The target was type-4 uracil-DNA glycosylase from bacteria.

Target sequence: MPDTWESLRQECLQCRGCALAETRTNVVFGDGAMDAEILFVGEGPGQHEDEQGLPFVGRGGQLLDDMLEMIGLDRTKVYIANVVKCRPPQNRDPLNVEEDACIGFLRRQMALLQPKILVCLGRIAAKVIIKDDFKITKEHGQWFERDGVQMTAVYHPAALLRDPRKRPETFEDLKAIQAKVRELCAHTDI

Starting nanobody sequence: DVQLVESGGGLVQPGGSLRLSCAASGFDYSTYELSWFRQAPGKEREFIGAINWYTGNIYYAVSEKGRFTISRDNSKNTLYLQMNSLRPEDTAVYYCAALKPNRLIITAEDVVYWGQGTLVTVSS

The predicted pose of the binder on its target:
């Protein structure tokens, strides 16, 4: 059976495909416009995301909202998801086996969404999406293409909260993303 | 060692159906996903779809619009590709492949083991 947004969501909400199911409160499937042309991908849910079942709703999420606004975007124009859908205990990084078990949901979201642009939020998402040896400090803001999809990475909002010195570089990255949206997207009005 | 053997290819008329099989041996479900690729004459190998054997999740290339269905038989370690409403542009060598499970966008670069392929010809 072909996926629908609703069928995929229901399957994801019931998933027990890795050990994170034993410690999560809520699955964080993703959120945004179902016809979005831009997909933002982080690594996984933190505490607030786990409690609310929504991606990027903590302090990093608030900064992400500001970043979107800077370039004329908001959550009604984009889709936001994570590589893993369940919170790792104590907010540790996801394990490779957890990523491997969960990546299928993101792939199926990709198939439903068919985005023009992928924006990785931080090192972990960039390694899964762009390449294994991705170096966030050297390669943020660079553009990559895989199977016709344009991809870039920016510092994770949590890294920007910890080190504001990264914000000027990130603003340049956001301007490049804005330019790509204007170039490639057909119905994303900014 | 992983061994992948495709079968079921052949000549079929436009609008017809065909089911391909891939018998897998030596397969470590925690290490690899099983998948289908195809290569039309003069083109690169293109991803069709895959299954994560551990979770059971099935997913398809974005270009796939429901004419092809992936399934499996765990008791036989066999992956299937059901192809319906076949068209002449579906003529290709179809490959079973084992690939790393950790990549979001799948291309031939992610494949670790290829089968030998089975030819499907769609022609009247």
């Amino acid at each position: 059976m072909p996926d629908t947004w609703e069928s995929l969501r229901q399957e994801c909400l019931q998933c027990r495909g890795c050990a994170l199911a034993e410690t999560r409160t809520n699955v964080v499937f993703g959120d945004g416009a179902m016809d979005a042309e831009i997909l933002f991908v982080g690594e996984g849910p933190g505490q607030h995301e786990d409690e609310q079942g929504l991606p990027f709703v903590g302090r990093g999420g608030q900064l992400l909202d500001d970043m979107l606004e800077m370039i004329g975007l908001d959550r009604t124009k984009v889709y936001i998801a994570n590589v893993v859908k369940c919170r790792p205990p104590q907010n540790r990084d996801p394990l490779n086996v957890e990523e491997d078990a969960c990546i299928g949901f993101l792939r199926r979201q990709m198939a439903l969404l068919q985005p023009k642009i992928l924006v990785c939020l931080g090192r972990i998402a960039a390694k899964v999406i762009i390449k294994d040896d991705f170096k966030i400090t050297k390669e943020h803001g660079q553009w990559f293409e895989r199977d016709g999809v344009q991809m870039t990475a920016v510092y994770h909002p949590a890294a920007l909260l910890r080190d504001p010195r990264k914000r000027p570089e990130t603003f340049e990255d956001l301007k490049a993303i804005q330019a790509k949206v204007r170039e490639l997207c057909a119905h994303t009005d900014i | 060692d992983v061994q992948l053997v495709e079968s079921g290819g052949g000549l079929v008329q436009p609008g017809g159906s065909l089911r391909l099989s891939c018998a897998a041996s030596g397969f470590d479900y925690s290490t690899y996903e099983l998948s289908w690729f195809r290569q039309a004459p003069g083109k690169e190998r293109e991803f069709i779809g895959a299954i994560n054997w551990y979770t059971g999740n099935i997913y398809y290339a974005v270009s796939e619009k429901g004419r092809f269905t992936i399934s499996r038989d765990n008791s036989k370690n066999t992956l299937y590709l059901q192809m319906n409403s076949l068209r002449p542009e579906d003529t290709a060598v179809y490959y079973c492949a084992a690939l790393k499970p950790n990549r979001l966008i799948i291309t031939a670069e992610d494949v670790v083991y290829w089968g030998q392929g089975t030819l499907v010809t769609v022609s009247s």

All structures and binding effects described here were computed, not measured.

The first variant carried I105F in CDR3, and the prediction was that it weakened binding. The binder's Ile105 had rested against the target's Met110, Arg146 and Val149, with a backbone hydrogen bond to Arg146. The variant could not be placed reliably on the target, so no new contacts were available to explain the loss. The starting design remained the current lead.

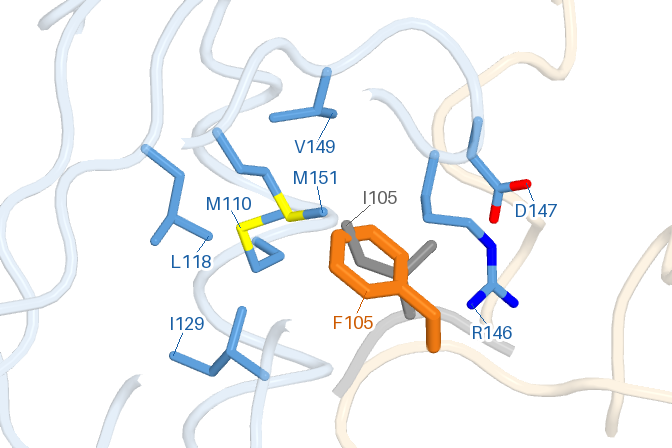
I105F is shown with the old side chain in gray, the new one in orange and target residues, including Met110, Arg146, Val149 and Met151, in blue. Throughout, dashed lines are the polar contacts of just the one model drawn; the text follows the consensus of the predictions, so the two can differ.

In the R103D variant, predicted binding was far weaker than in the current lead. Arg103 of CDR3 had formed a salt bridge with the target's Asp132 and hydrogen bonds to the backbone of Lys127 and Val128. It also lay against the target's like-charged Arg146 and bonded through its own backbone to Arg107. Aspartate gave no dependable pose, plausibly because a short acid would repel Asp132 and offer little to the nearby backbone carbonyls.

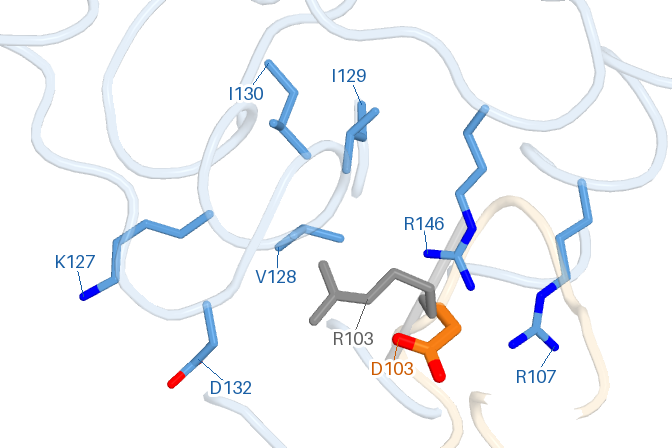
R103D is shown with target residues including Arg107, Lys127, Val128, Asp132 and Arg146.

The N102A variant, set against the current lead, was modelled as an equivalent binder. Asn102 of CDR3 had only grazed the target's Asp100, Arg107, Val128 and Asp132, while alanine made a backbone hydrogen bond to Asp100. The amide side chain therefore seemed dispensable, but the mutation was not kept.

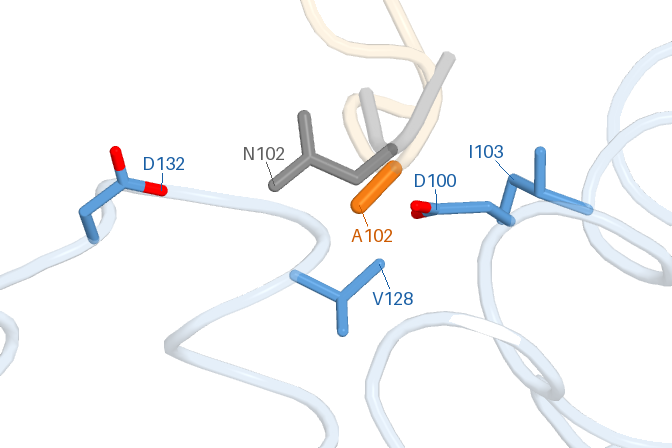
N102A is shown with target residues Asp100, Ile103, Val128 and Asp132.

E109H, also in CDR3, was predicted to weaken binding. The binder's Glu109 had made just glancing contact with the target's Arg146, and the histidine variant had no well-defined placement. So light a contact explained little, although the acid may have attracted the arginine from a distance.

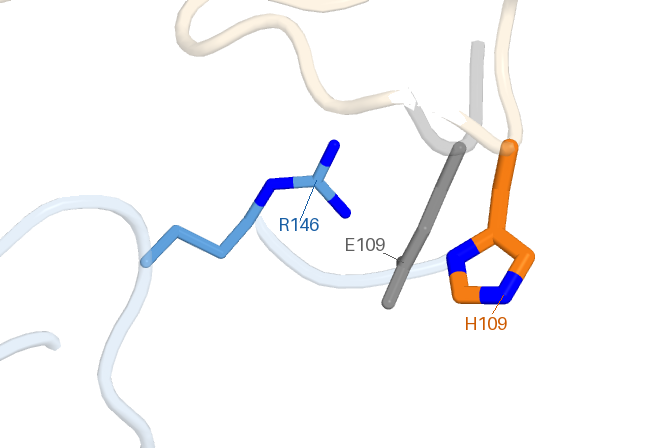
E109H is shown beside the target's Arg146.

With I106D, the modelled association was far weaker than in the current lead. Ile106 of CDR3 had scarcely reached the target's Arg107, yet aspartate left the complex without a reliable model. The contacts did not account for so large a loss; the hydrophobic side chain may have helped the loop hold its shape.

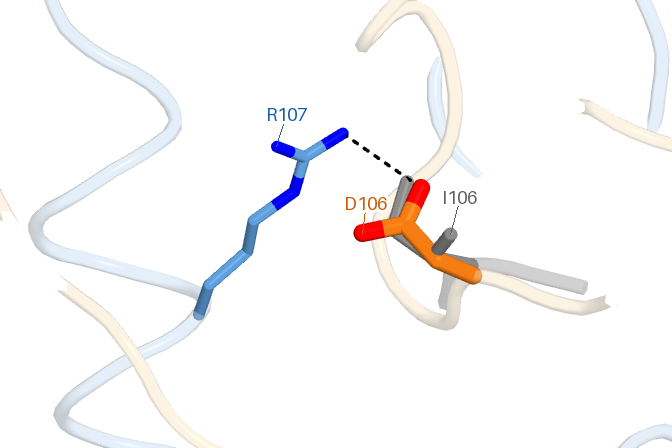
I106D is shown beside the target's Arg107.

The D110P variant was computed to be a much weaker binder than the current lead. Asp110 of CDR3 had formed a salt bridge with the target's Arg146, and no convincing pose emerged with proline. The mutation both removed a charge and restricted the backbone, and either could have been responsible.

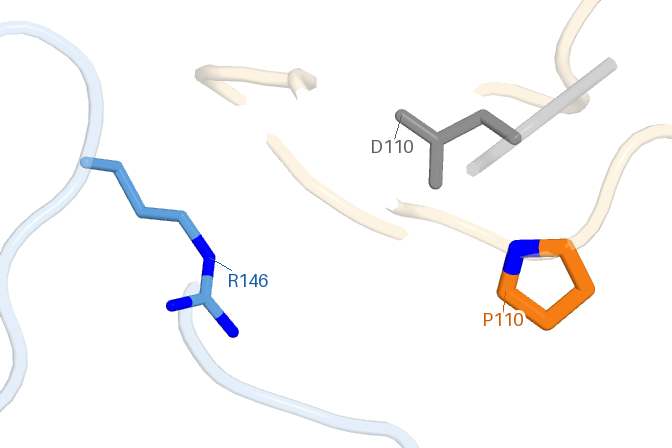
D110P is shown beside the target's Arg146.

The prediction for N102G was that it strengthened binding. Like the asparagine before it, the binder's Gly102 touched the target only lightly, now at Asp100, Ile103, Arg107 and Val128. Elsewhere in CDR3, Lys100 gained a salt bridge with the target's Asp132, Pro101 lost its backbone hydrogen bond to the target's Arg107, and Thr107 lost its hydrogen bond to the target's Arg146. Since alanine had made no difference, glycine's greater backbone freedom may have let the loop settle more favorably. This variant became the current lead.

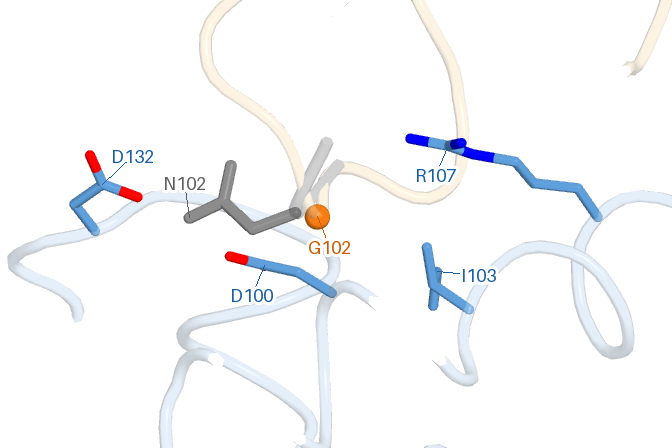
N102G is shown with target residues Asp100, Ile103, Arg107 and Asp132.

In the I105P variant, computed binding was far weaker than in the current lead, which now carried Gly102. The binder's Ile105 had packed against the target's Met110, Arg146 and Val149 and bonded to Arg146 through its backbone. Proline yielded no trustworthy pose. Its ring probably bent the loop and offered too little reach toward that largely nonpolar patch.

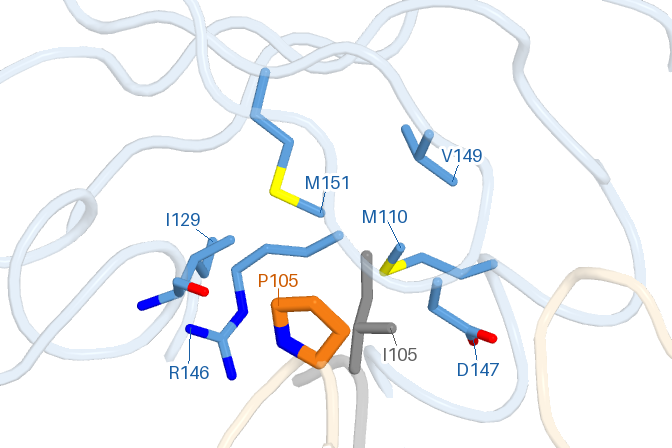
I105P is shown with target residues including Met110, Arg146, Val149 and Met151.

Set against the current lead, D110K was a far weaker predicted binder. The salt bridge from the binder's Asp110 to the target's Arg146 was no longer possible, and the complex could not be modelled with confidence. Placing a positive charge near that arginine likely turned attraction into repulsion.

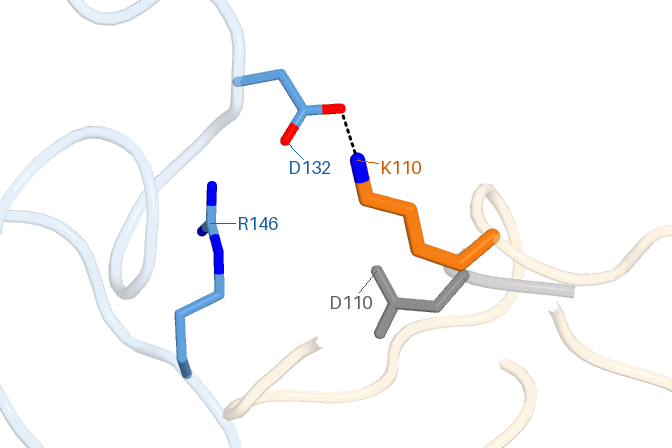
D110K is shown with target residues Asp132 and Arg146.

I106E was predicted to weaken binding greatly. The binder's Ile106 had merely brushed the target's Arg107 and Arg146, and glutamate gave no settled pose. Both acids had now fared badly despite the nearby arginines, which suggested that isoleucine's shape and nonpolar character mattered more than a possible charge pair.

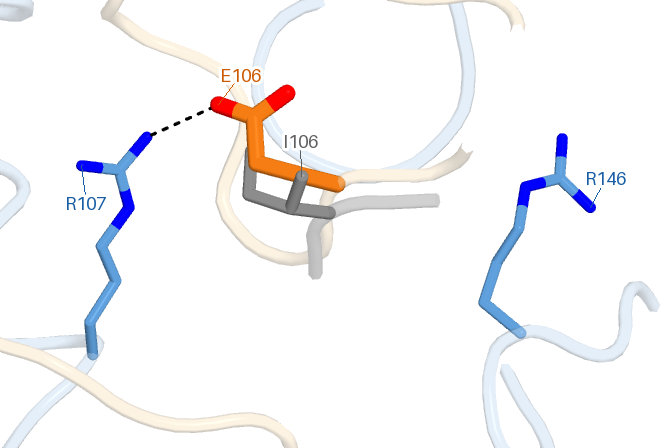
I106E is shown with target residues Arg107 and Arg146.

In the R103W variant, modelled binding was about as strong as in the current lead. The binder's Trp103 gave up arginine's salt bridge with the target's Asp132 and its hydrogen bonds to the backbone of Lys127 and Val128. It retained the backbone hydrogen bond to the target's Arg107 and spread across Val128, Ile129, Ile130, Lys131 and Arg146. Broader packing and relief of the like-charge contact with Arg146 apparently offset the polar losses. The lead kept Arg103.

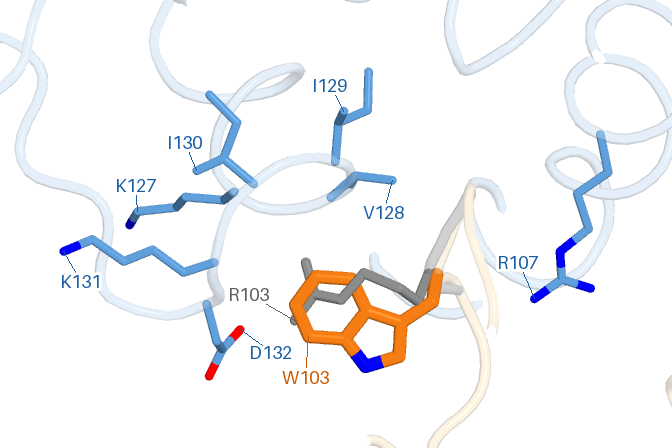
R103W is shown with target residues Arg107 and Lys127 through Asp132.

The N52R variant in CDR2 was predicted to bind about as well as the current lead. The binder's Asn52 had been in only marginal contact with the target's Asp100, and the same was true of arginine. No salt bridge formed despite the opposite charges, and the mutation was not carried forward.

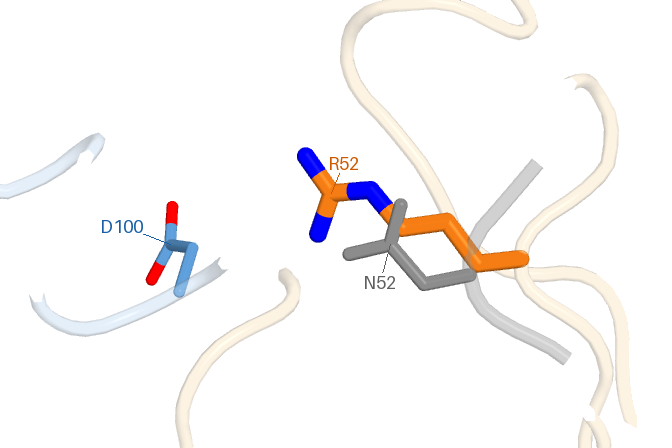
N52R is shown beside the target's Asp100.

The computed effect of L104W was a large loss of binding. Leu104 of CDR3 had nestled among the target's Ile103, Leu106, Arg107, Met110 and Ile129, a mostly hydrophobic pocket formed by helical residues. Tryptophan could not be seated reliably, most likely because its rigid indole was too large for a site that suited leucine.

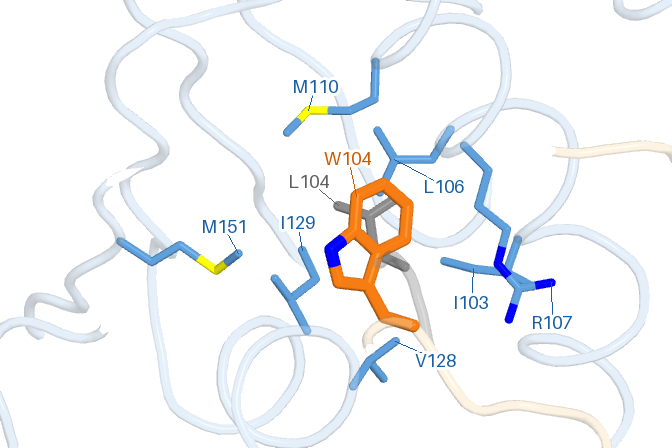
L104W is shown with target residues including Ile103, Leu106, Arg107, Met110 and Ile129.

With T107W, predicted binding was weaker than in the current lead. Thr107 of CDR3 had only skimmed the target's Arg146, whereas tryptophan lay against Arg146 and Met151 and hydrogen-bonded to the backbone of Ile130. Val62 of the binder's framework traded packing against the target's Gln114 for a backbone hydrogen bond to Asp147. Salt bridges from the binder's Glu33 to the target's Arg107 and from the binder's Lys100 to the target's Asp132 disappeared. Accommodating the ring seemed to shift the binder at a cost greater than the local gain.

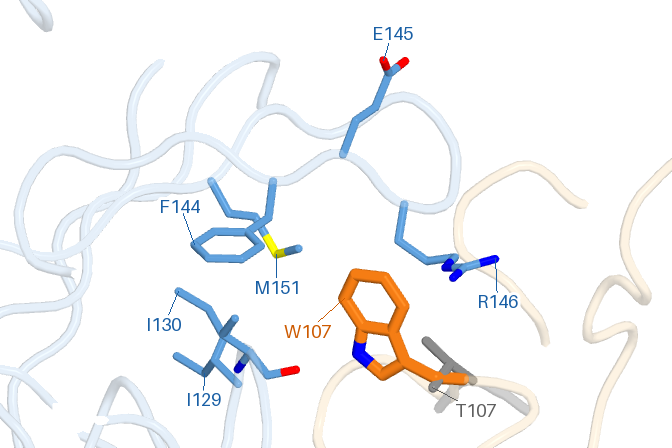
T107W is shown with the old binder laid onto the new pose, near target residues including Ile130, Arg146 and Met151.

The I105F variant, made this time on the lead carrying Gly102, was a far stronger predicted binder. The binder's Phe105 kept isoleucine's packing against the target's Met110 and Arg146, exchanged Val149 for Asp147 and Met151, and lost the backbone hydrogen bond to Arg146. The binder's Thr55, Asn57 and Ile106 gained packing against the target's Gly17, Gly104 and Arg107, respectively. Meanwhile, the target's Arg146 lost its packing with the binder's Arg103 and its salt bridge with Asp110.

The same mutation had been unfavorable in the starting design, and the two backgrounds differed only by N102G. A more flexible loop may have allowed the aromatic ring to fit against the methionines. This variant became the current lead.

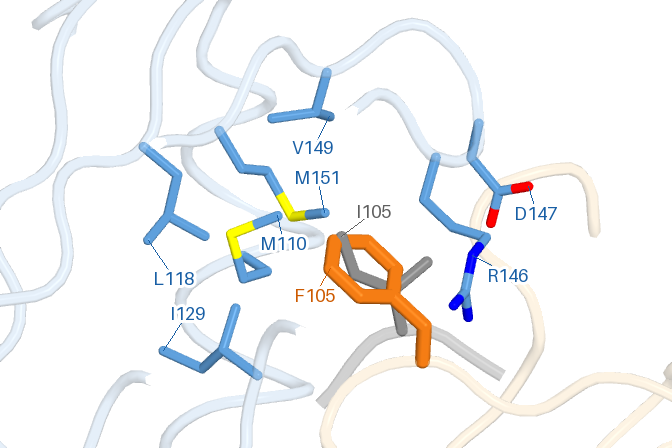
I105F is shown with target residues including Met110, Arg146, Asp147 and Met151.

The prediction for I106W was that it weakened binding sharply. The binder's Ile106 had come to rest against the target's Arg107, and tryptophan left no credible pose. Together with the results for the acids, this suggested that the position needed a nonpolar side chain of modest size.

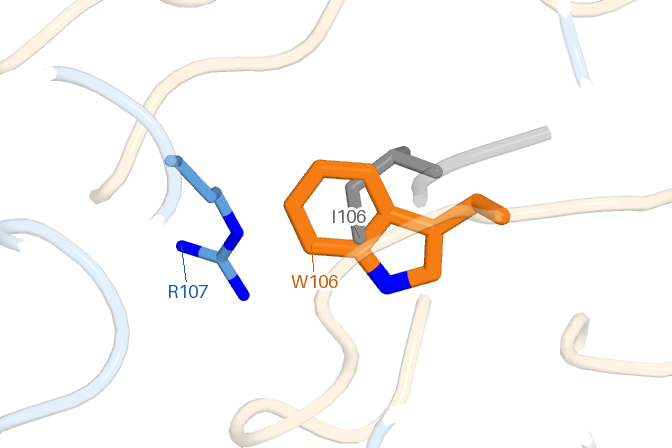
I106W is shown beside the target's Arg107.

In the Y59F variant, modelled binding was stronger than in the current lead. Tyr59 of CDR2 had lain against the target's Arg107 and Arg108, while phenylalanine retained only the contact with Arg107. The binder's Val62 also lost its packing against the target's Gln114. These losses did not explain the gain, though a ring without a hydroxyl may have been easier to bury. The mutation was carried into the current lead.

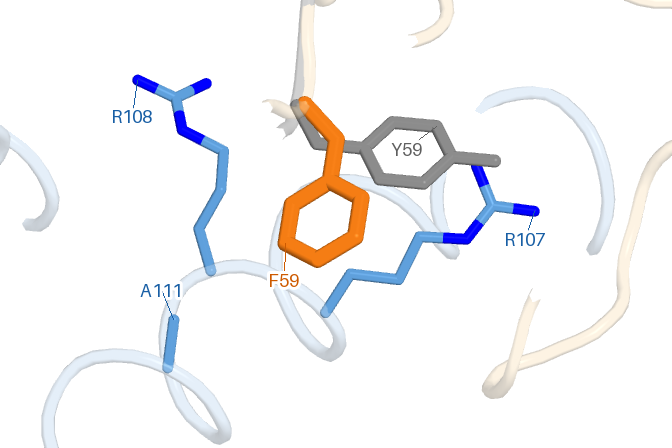
Y59F is shown with target residues Arg107, Arg108 and Ala111.

Compared with the current lead, F105K was computed to be a far weaker binder. The binder's Phe105 had covered the target's Met110, Arg146, Asp147 and Met151, but lysine held on to Asp147 alone. Neighboring Leu104 in the binder also lost its packing against the target's Ile103. A flexible, positive side chain was probably a poor match for the methionines and Arg146, and the lead kept Phe105.

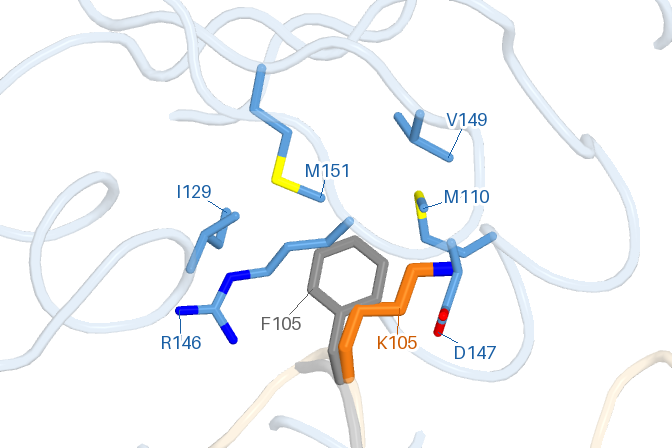
F105K is shown with target residues including Met110, Arg146, Asp147 and Met151.

The best design overall combined Y59F, N102G and I105F. It was predicted to bind far more strongly than the starting design, and its interface was modelled with confidence.

Final nanobody sequence: DVQLVESGGGLVQPGGSLRLSCAASGFDYSTYELSWFRQAPGKEREFIGAINWYTGNIFYAVSEKGRFTISRDNSKNTLYLQMNSLRPEDTAVYYCAALKPGRLFITAEDVVYWGQGTLVTVSS

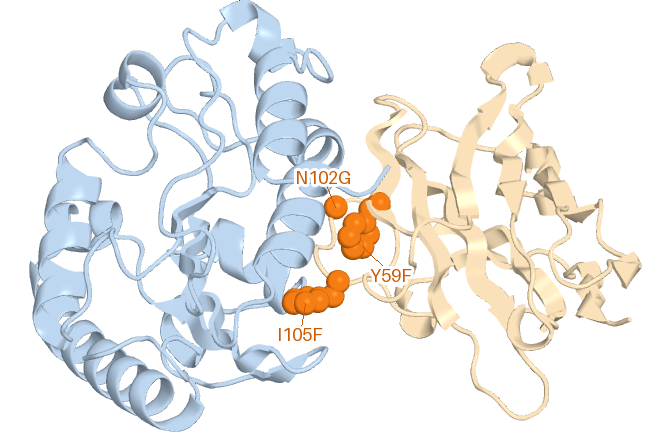
The whole final complex is shown with the target in pale blue, the binder in pale orange and the side chains changed by Y59F, N102G and I105F as orange spheres.

The predictions favored an interface built around a hydrophobic stretch of CDR3. The binder's Leu104 filled the pocket lined by the target's Ile103, Leu106, Met110 and Ile129, while the binder's Phe105 covered the target's Met110, Arg146, Asp147 and Met151. That phenylalanine helped with glycine at binder position 102 and hurt with asparagine there, so Gly102 and Phe105 were favored as a pair. Binder position 106 did best with isoleucine, and position 103 accepted either arginine's polar bonds or tryptophan's broad packing.

Around that core, the target's Arg107 was a focal point. It formed a salt bridge with the binder's Glu33, a hydrogen bond with the backbone of the binder's Arg103, and packing contacts with the binder's Ile106 and Phe59, where phenylalanine was preferred to tyrosine. The acids at binder positions 109 and 110 outperformed the replacements tried, although the final design no longer had the Asp110 salt bridge. Binder position 52 tolerated arginine without benefit.

On the binder, the predictions disfavored acids at 103 and 106, proline or lysine at 105 and 110, histidine at 109, and tryptophan at 104, 106 and 107. Overall, they favored nonpolar side chains sized to their sites, carried on a loop with enough freedom to seat them.